The binder, a nanobody, covers a patch of the target made of a few exposed strand residues, the loops beside them and the face of a neighbouring helix. The strand part is mostly greasy, while the helix and the nearby loops add charge. The target is a bacterial AAA family ATPase, possibly one domain of it. Everything below, structures and verdicts alike, comes from computation; no binding has been measured.

Target sequence: MVVFFGMIASGKSTLGEAWAEQHRAPYYNTDRVRKELAGLRPTDRRAEAAEQGIYAAGFTEKTYCTLLERAAADFSRGEEMVVLDGSYGRREDREAVRRMAALAGARCVFVLCTCREQEVRRRLALRARDPRSVFDGRWEIYLRQREGFELPDAAESADSLCLDTEQEVGVLLVGLGTEVGL

Starting nanobody: QVQLVESGGGSVQAGGSLRLSCAASGQTSSLKTMGWFRQAPGKEREGVAALFTSGGIKYYADSVKGRFTVSLDNAKNTVYLQMNSLKPEDTALYYCAADDNPLGLNLSPDEYDYWGQGTQVTVSA

Folding the sequences together gives this model.
Amino acid sequence: MVVFFGMIASGKSTLGEAWAEQHRAPYYNTDRVRKELAGLRPTDRRAEAAEQGIYAAGFTEKTYCTLLERAAADFSRGEEMVVLDGSYGRREDREAVRRMAALAGARCVFVLCTCREQEVRRRLALRARDPRSVFDGRWEIYLRQREGFELPDAAESADSLCLDTEQEVGVLLVGLGTEVGL
Amino acid sequence: QVQLVESGGGSVQAGGSLRLSCAASGQTSSLKTMGWFRQAPGKEREGVAALFTSGGIKYYADSVKGRFTVSLDNAKNTVYLQMNSLKPEDTALYYCAADDNPLGLNLSPDEYDYWGQGTQVTVSA
């Protein structure tokens, strides 16, 4: 189990998709799953989705549970790796992944994706102009995530690492392969 | 509202070790990241090592991986940099830095609001 996590526009989806494609692994993204659960298209804007409340705490819990159910089903079918992509800013949500992975006999790796705040602003502006983007971008959502984000603690040090997503994706994928022993 | 005071600098021969300390005072409970930067004469300030104060992740520049260790003593509000196998190219003014933004464990000076005055490390050939 490899979990790409961090704040909105941190580069977690770009890196997570590339990693999953390289390893031919199933990939699940919380933003897409939220929209699926609400009957929205992947390309629908976050502003439209926010009016429907799909980013509220209760809907977020349903979204994370859905990702875990899909991952568990994949492991039951013999998948060797599943890739998850979400903010995972709450320690308890990360622990839920660890519990499910342990029941499936899978190892967990949590990859915190980071970049400078100025770069987040730049990425959010670009996403707002791209109609093909499946990820909603709003500065207000970023500020709320920053306020409530629970950084990995000492008990998480064995399975947590950090990547600077301002580096090239190819360099990051090689470095991550080395860190996880692939 | 945070003051950082470095200590432990000095002169050492190549292959030697030093331990830098940075005592934090003031509103230290708000700090999310702490780290070490260095500046050699005629060069730009560069990141050396950083950690989240939560204890989950540490980060090192490639040039110091395996030789330097960053650590935090929460009881003393003190971050340490253990420098082993020192090289002449490690000669620099070493700064402690801290920030209250959880955005990133990156080694960009622009991401840190609080700085110490620096402590000199000199490594002789």

Numbering runs sequentially along each chain, so the nanobody numbers are not from an antibody scheme. In the starting model, CDR2 lies along the strands and the 151–154 loop. I57 packs among L112, P152, S160, L161 and C162, F52 covers L112 and L151, the S54 side chain H-bonds to the backbone of P152, and the backbones of S54 and G56 pair with A154 and P152. CDR3 reaches the rest: P102 meets R146 and L151, L103 meets E117 and Y142, L105 meets C162, and E111 lies against R116. This starting design is the first template.

## Trial 1: G55M and G56D

Both mutations fall at the tip of CDR2. In the template, G55 lightly touches P152, D153, A154 and S157 of the target, and G56 pairs backbone to backbone with P152.

Scored as a pair, the G55M, G56D variant is predicted to be strongly detrimental, and the template stays. The model gives no dependable placement for M55 or D56. A likely reason is bulk, since both mutations put a side chain where glycine has none, close against the target loop.

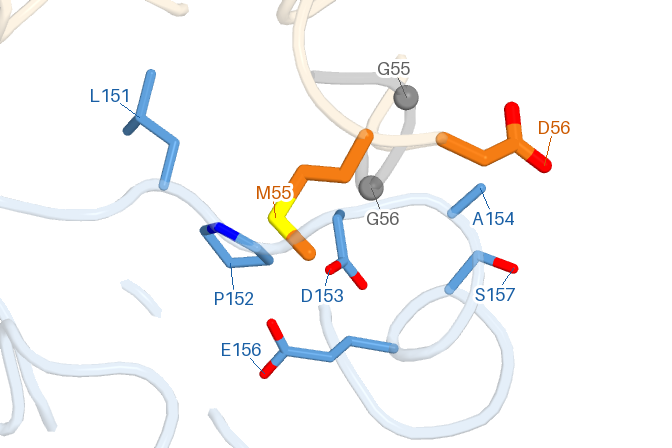
G55M and G56D, new side chains in orange and old in gray, laid onto the earlier design's pose beside target residues P152, D153, A154 and S157 in blue. Dashes in these pictures mark polar contacts in a single prediction; the text counts only contacts that most of the models share.

## Trial 2: I57F and N101F

I57 sits in the middle of the CDR2 contact, against L112, P152, S160, L161 and C162. N101, in CDR3, only grazes E117 and R146.

On evaluation, this variant is predicted to bind much more weakly than the template, which is kept. Neither phenylalanine is placed reliably, so there are no new contacts to read. Phenylalanine is larger than isoleucine, and the tightly surrounded position 57 may lack room for it.

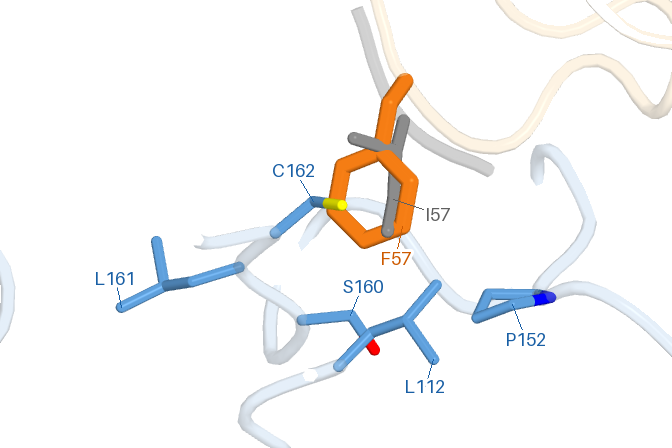
I57F near target residues L112, P152, S160, L161 and C162.

## Trial 3: P102F and L103F

These neighbours sit in CDR3. P102 rests on R146 and L151, and L103 on E117 and Y142.

Against this target, the double variant is a worse binder than the template by prediction, so the template does not change. The model settles on no trustworthy position for either new ring. Two large aromatics side by side may be more than this part of the surface can accommodate, though the pair does not show how either would behave alone.

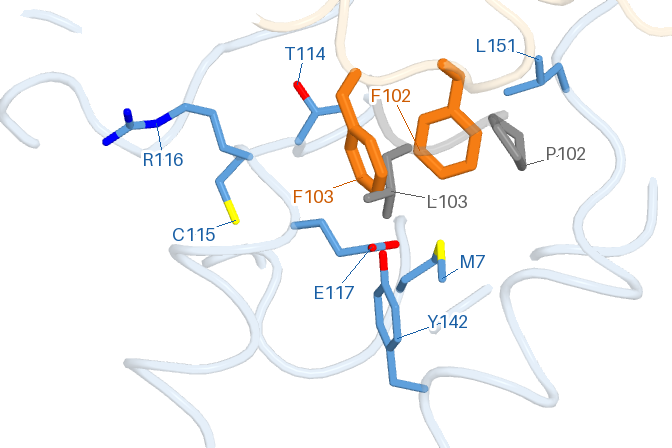
P102F and L103F near target residues R116, E117, Y142 and L151.

## Trial 4: G56K and N101D

G56 again contributes its backbone pairing with P152, and N101 its light touch on E117 and R146.

What this variant does to predicted binding, relative to the template, is reduce it by a large margin. The template carries on. Neither K56 nor D101 has a dependable position. Replacing G56 with a long, charged side chain probably disturbs the close approach to the loop.

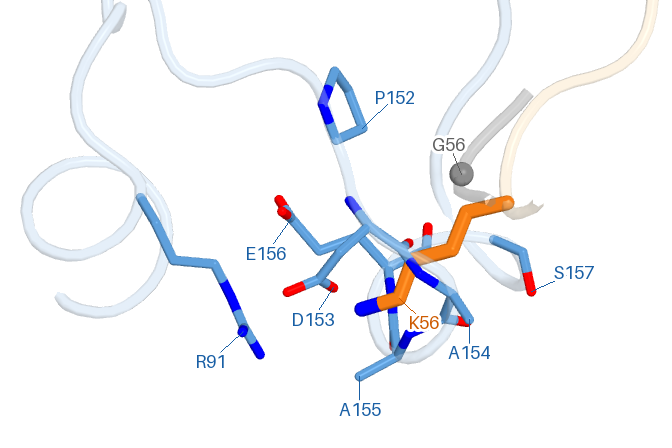
G56K laid onto the earlier design's pose, near target residues P152, D153, A154 and E156.

## Trial 5: N101H and L105K

N101 grazes E117 and R146, while L105 packs against C162.

Introduced together, these mutations give a predicted affinity that is compromised, and the template remains. H101 still makes only slight contact, now with Y142 as well. K105 finds no lasting partner. N106 gains an H-bond to D164, but I57 loses S160 and L103 loses E117. The likeliest cost is the exchange of a greasy side chain for a charged one beside C162.

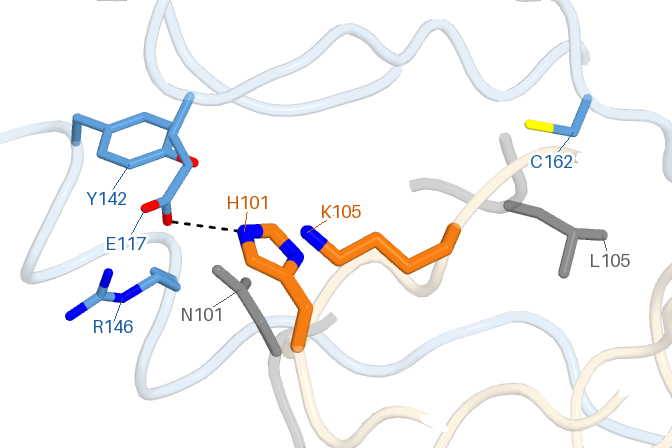
N101H and L105K near target residues E117, Y142, R146 and C162.

## Trial 6: G55S and L103I

G55 brushes P152, D153, A154 and S157, and L103 packs against E117 and Y142.

The G55S, L103I variant scores as detrimental in the prediction, leaving the template in place. Both changes are small, yet neither new residue is placed with confidence, so the contacts offer no explanation.

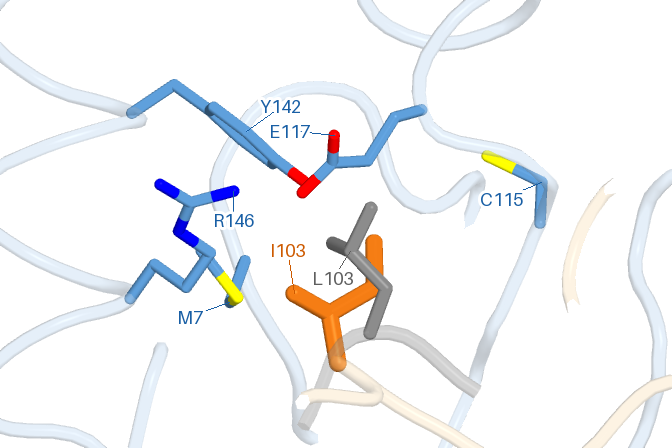
L103I near target residues C115, E117, Y142 and R146.

## Trial 7: F52Y and Y59K

F52 covers L112 and L151. Y59, also in CDR2, barely reaches Q167.

Evaluated against the template, this variant is predicted to bind about as strongly; the template is retained. Y52 keeps both of the old ring's contacts, K59 has no stable contact, and S54 gains packing against L151. Tyrosine keeps the aromatic ring of phenylalanine, which fits the unchanged contacts at position 52.

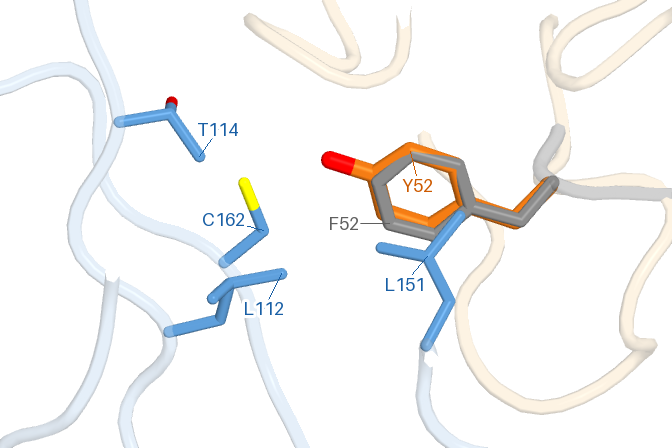
F52Y near target residues L112 and L151.

## Trial 8: F52L and L103V

The same F52 contacts with L112 and L151 are at stake, along with those of L103 on E117 and Y142.

For this target, the double variant is predicted to be a better binder than the template, and it becomes the new template. The contacts do not explain why: L52 keeps L151 but gives up L112, and V103 makes only light contact with C115, E117 and Y142.

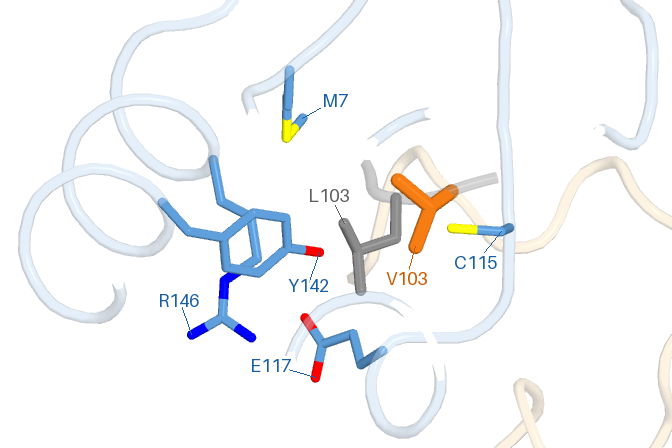
L103V near target residues C115, E117 and Y142.

## Trial 9: G55Y and I57A

G55 still skims P152, D153, A154 and S157, and I57 is still enclosed by L112, P152, S160, L161 and C162.

The effect of this variant on predicted binding, relative to the template, is a large reduction, so the template stands. Neither residue is confidently placed. Alanine is much smaller than isoleucine and would probably leave the greasy strand patch poorly filled; the bulk of Y55 may add to the problem.

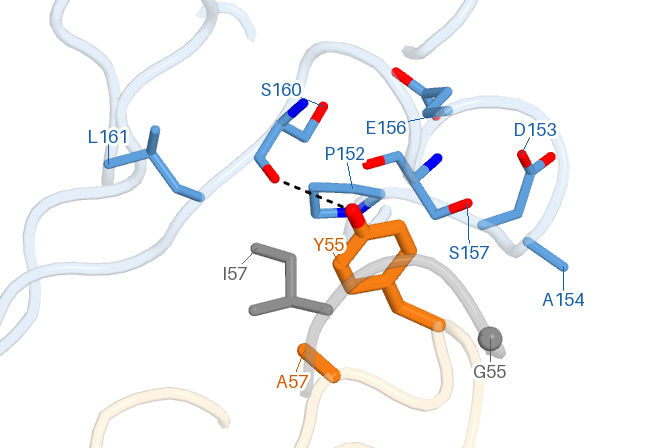
G55Y and I57A near target residues P152, D153, A154, S160 and L161.

## Trial 10: I57L and N106M

I57 has the contacts just described, and N106, in CDR3, packs against D164.

Introduced into the template, the pair yields a predicted affinity that is compromised, and the template is unchanged. L57 holds L112, S160, L161 and C162 but loses P152. M106 has no steady contact, while L105 picks up T114, C115 and R116. Methionine is nonpolar and so a poor match for the acidic D164, which may outweigh those gains.

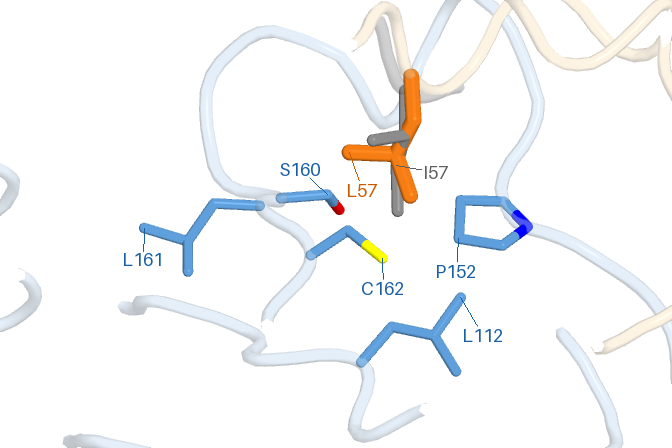
I57L near target residues L112, P152, S160, L161 and C162.

## Trial 11: L31I and V103F

L31, in CDR1, has no steady contact with the target. V103 lightly touches C115, E117 and Y142.

The L31I, V103F variant scores as strongly beneficial by prediction and becomes the template. I31 still contacts nothing steadily. F103 now packs against M7, R146, F149 and L151, and its backbone pairs with that of C115. Y59 gains an H-bond to Q167, and the L105 backbone gains one to T114. The larger aromatic side chain probably covers more of the greasy surface than valine did, although the two mutations are not tested apart.

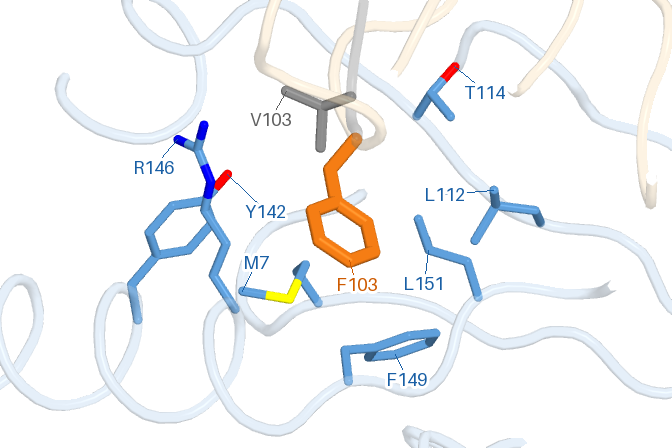
V103F near target residues M7, R146, F149 and L151.

## Trial 12: I57H and D110Y

I57 keeps its five-residue setting on the strands and loop. D110, late in CDR3, forms a salt bridge with R116.

This variant, once evaluated, is predicted to bind much more weakly than the template, which is kept. Neither H57 nor Y110 is placed reliably. Tyrosine lacks the negative charge that pairs with R116, a probable part of the loss; polar H57 may be another.

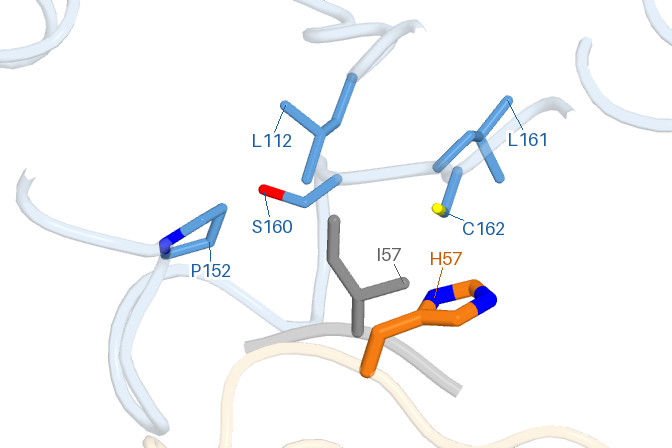
I57H near target residues L112, P152, S160, L161 and C162.

## Trial 13: Y59N and G104L

Y59 packs against C162 and H-bonds to Q167. G104 lightly touches T114 and C115.

With respect to this target, the variant is predicted to be a worse binder than the template, and the template holds. N59 keeps C162 but not the H-bond to Q167, and L104 has no steady contact. L52 gains L151, F103 gains L112 and S108 gains R116, but the backbone bonds from F103 to C115 and from L105 to T114 disappear, as does S54's packing on L151. Bulk at G104 may be what disturbs its two neighbours.

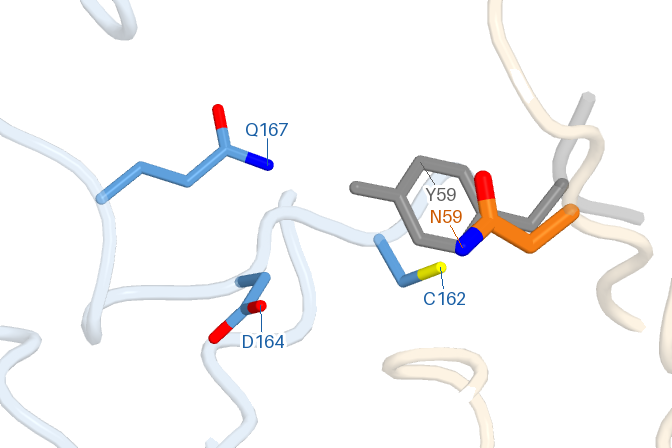
Y59N near target residues C162 and Q167.

## Trial 14: N106S and E111T

N106 packs against D164, and E111 against R116.

What this variant does to predicted binding, relative to the template, is improve it, and it becomes the new template. S106 still meets D164 and T111 still meets R116, so the contacts do not account for the gain. It is notable only that losing an acid beside R116 does no predicted harm here.

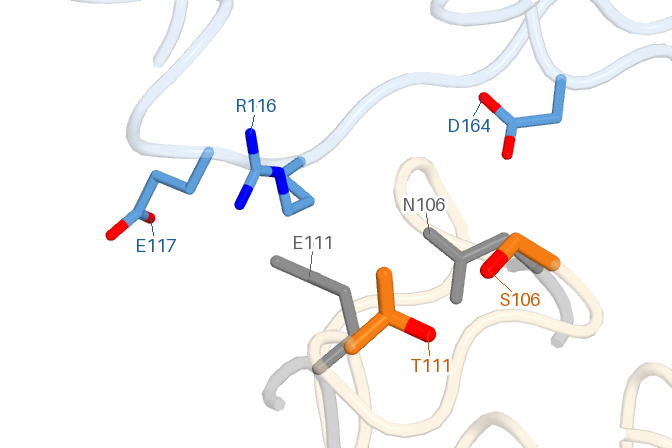
N106S and E111T near target residues D164 and R116.

## Trial 15: F103L and T111E

F103 packs against M7, R146, F149 and L151 and pairs with the C115 backbone. T111 lies against R116.

Introduced together, F103L and T111E give a predicted affinity that is severely compromised; the template stays. L103 keeps only M7, while E111 still meets R116. L52 gains L151, N101 an H-bond to E117 and P102 contact with R146, but S54 loses L151 and S106 loses D164. The smaller, non-aromatic leucine probably cannot cover what phenylalanine does.

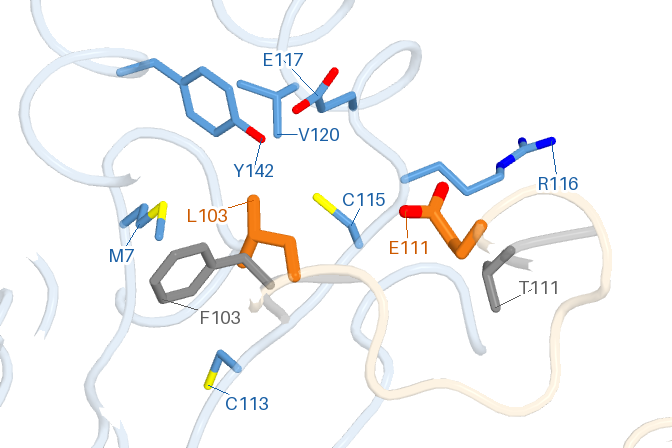
F103L and T111E near target residues M7, C115, R116 and E117.

## Trial 16: Y59W and F103W

Y59 contributes packing on C162 and an H-bond to Q167; F103 has the same broad contacts as before.

Scored against the template, this variant is predicted to be strongly detrimental, and the template is not replaced. W59 keeps C162 but loses Q167. W103 touches M7, L112, T114, R146, F149 and L151, yet loses the backbone pairing with C115, and S106 loses D164. Tryptophan's extra size may push the loop out of its best position, despite the wider contact.

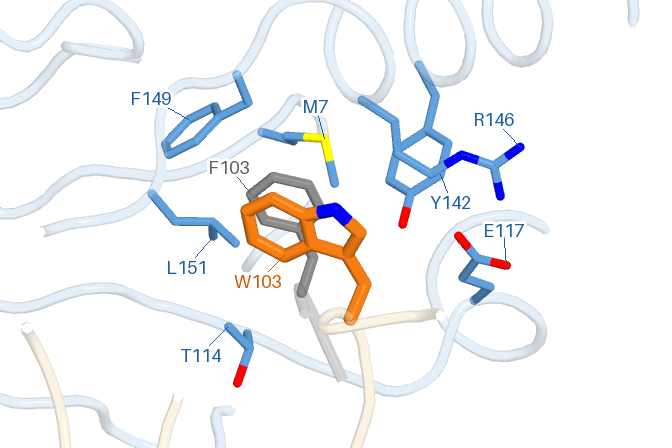
F103W near target residues M7, T114, R146, F149 and L151.

## The design that stands

The best design is the variant from trial 14, predicted to be far better than the start. It carries L31I, F52L, L103F, N106S and E111T.

Final nanobody: QVQLVESGGGSVQAGGSLRLSCAASGQTSSIKTMGWFRQAPGKEREGVAALLTSGGIKYYADSVKGRFTVSLDNAKNTVYLQMNSLKPEDTALYYCAADDNPFGLSLSPDTYDYWGQGTQVTVSA

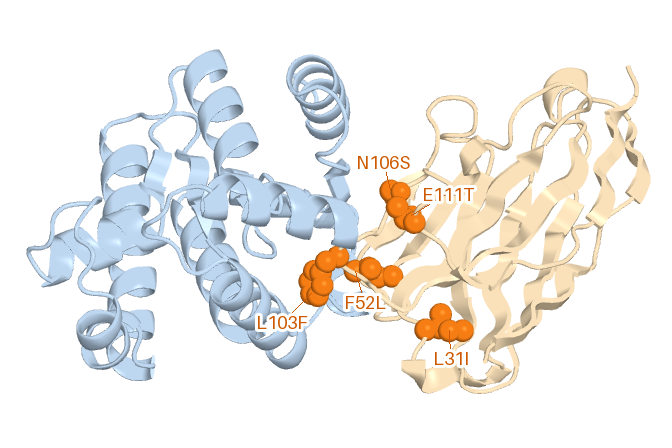
The whole final complex, target in pale blue and binder in pale orange, with side chains that differ from the start as orange spheres.

## What this target wants from a binder

The predictions favor a medium-sized, greasy side chain at position 57, set against L112, P152, S160, L161 and C162. Isoleucine outlasts phenylalanine, alanine, leucine and histidine, though each was tried with a second mutation. They also favor glycine at 55 and 56, beside the P152–A154 loop: every replacement there sits in a weaker variant, again always paired.

Position 103 favors phenylalanine over M7, R146, F149 and L151, with its backbone paired to C115. That depends on its surroundings, since F103 fares badly beside F102 in the starting design. Leucine and tryptophan both appear in much weaker variants of the later template.

Around this core, leucine is accepted at 52, and a tyrosine at 59 that can H-bond to Q167 looks useful, though K59 costs nothing noticeable in the starting design. Near D164, a small polar residue at 106 looks safer than methionine. Near R116, keeping D110 seems wise, while 111 need not be acidic. What to avoid is bulk at the CDR2 glycines, charge at 105 and oversized aromatics at 103, with the caution that paired mutations leave the individual shares unsettled.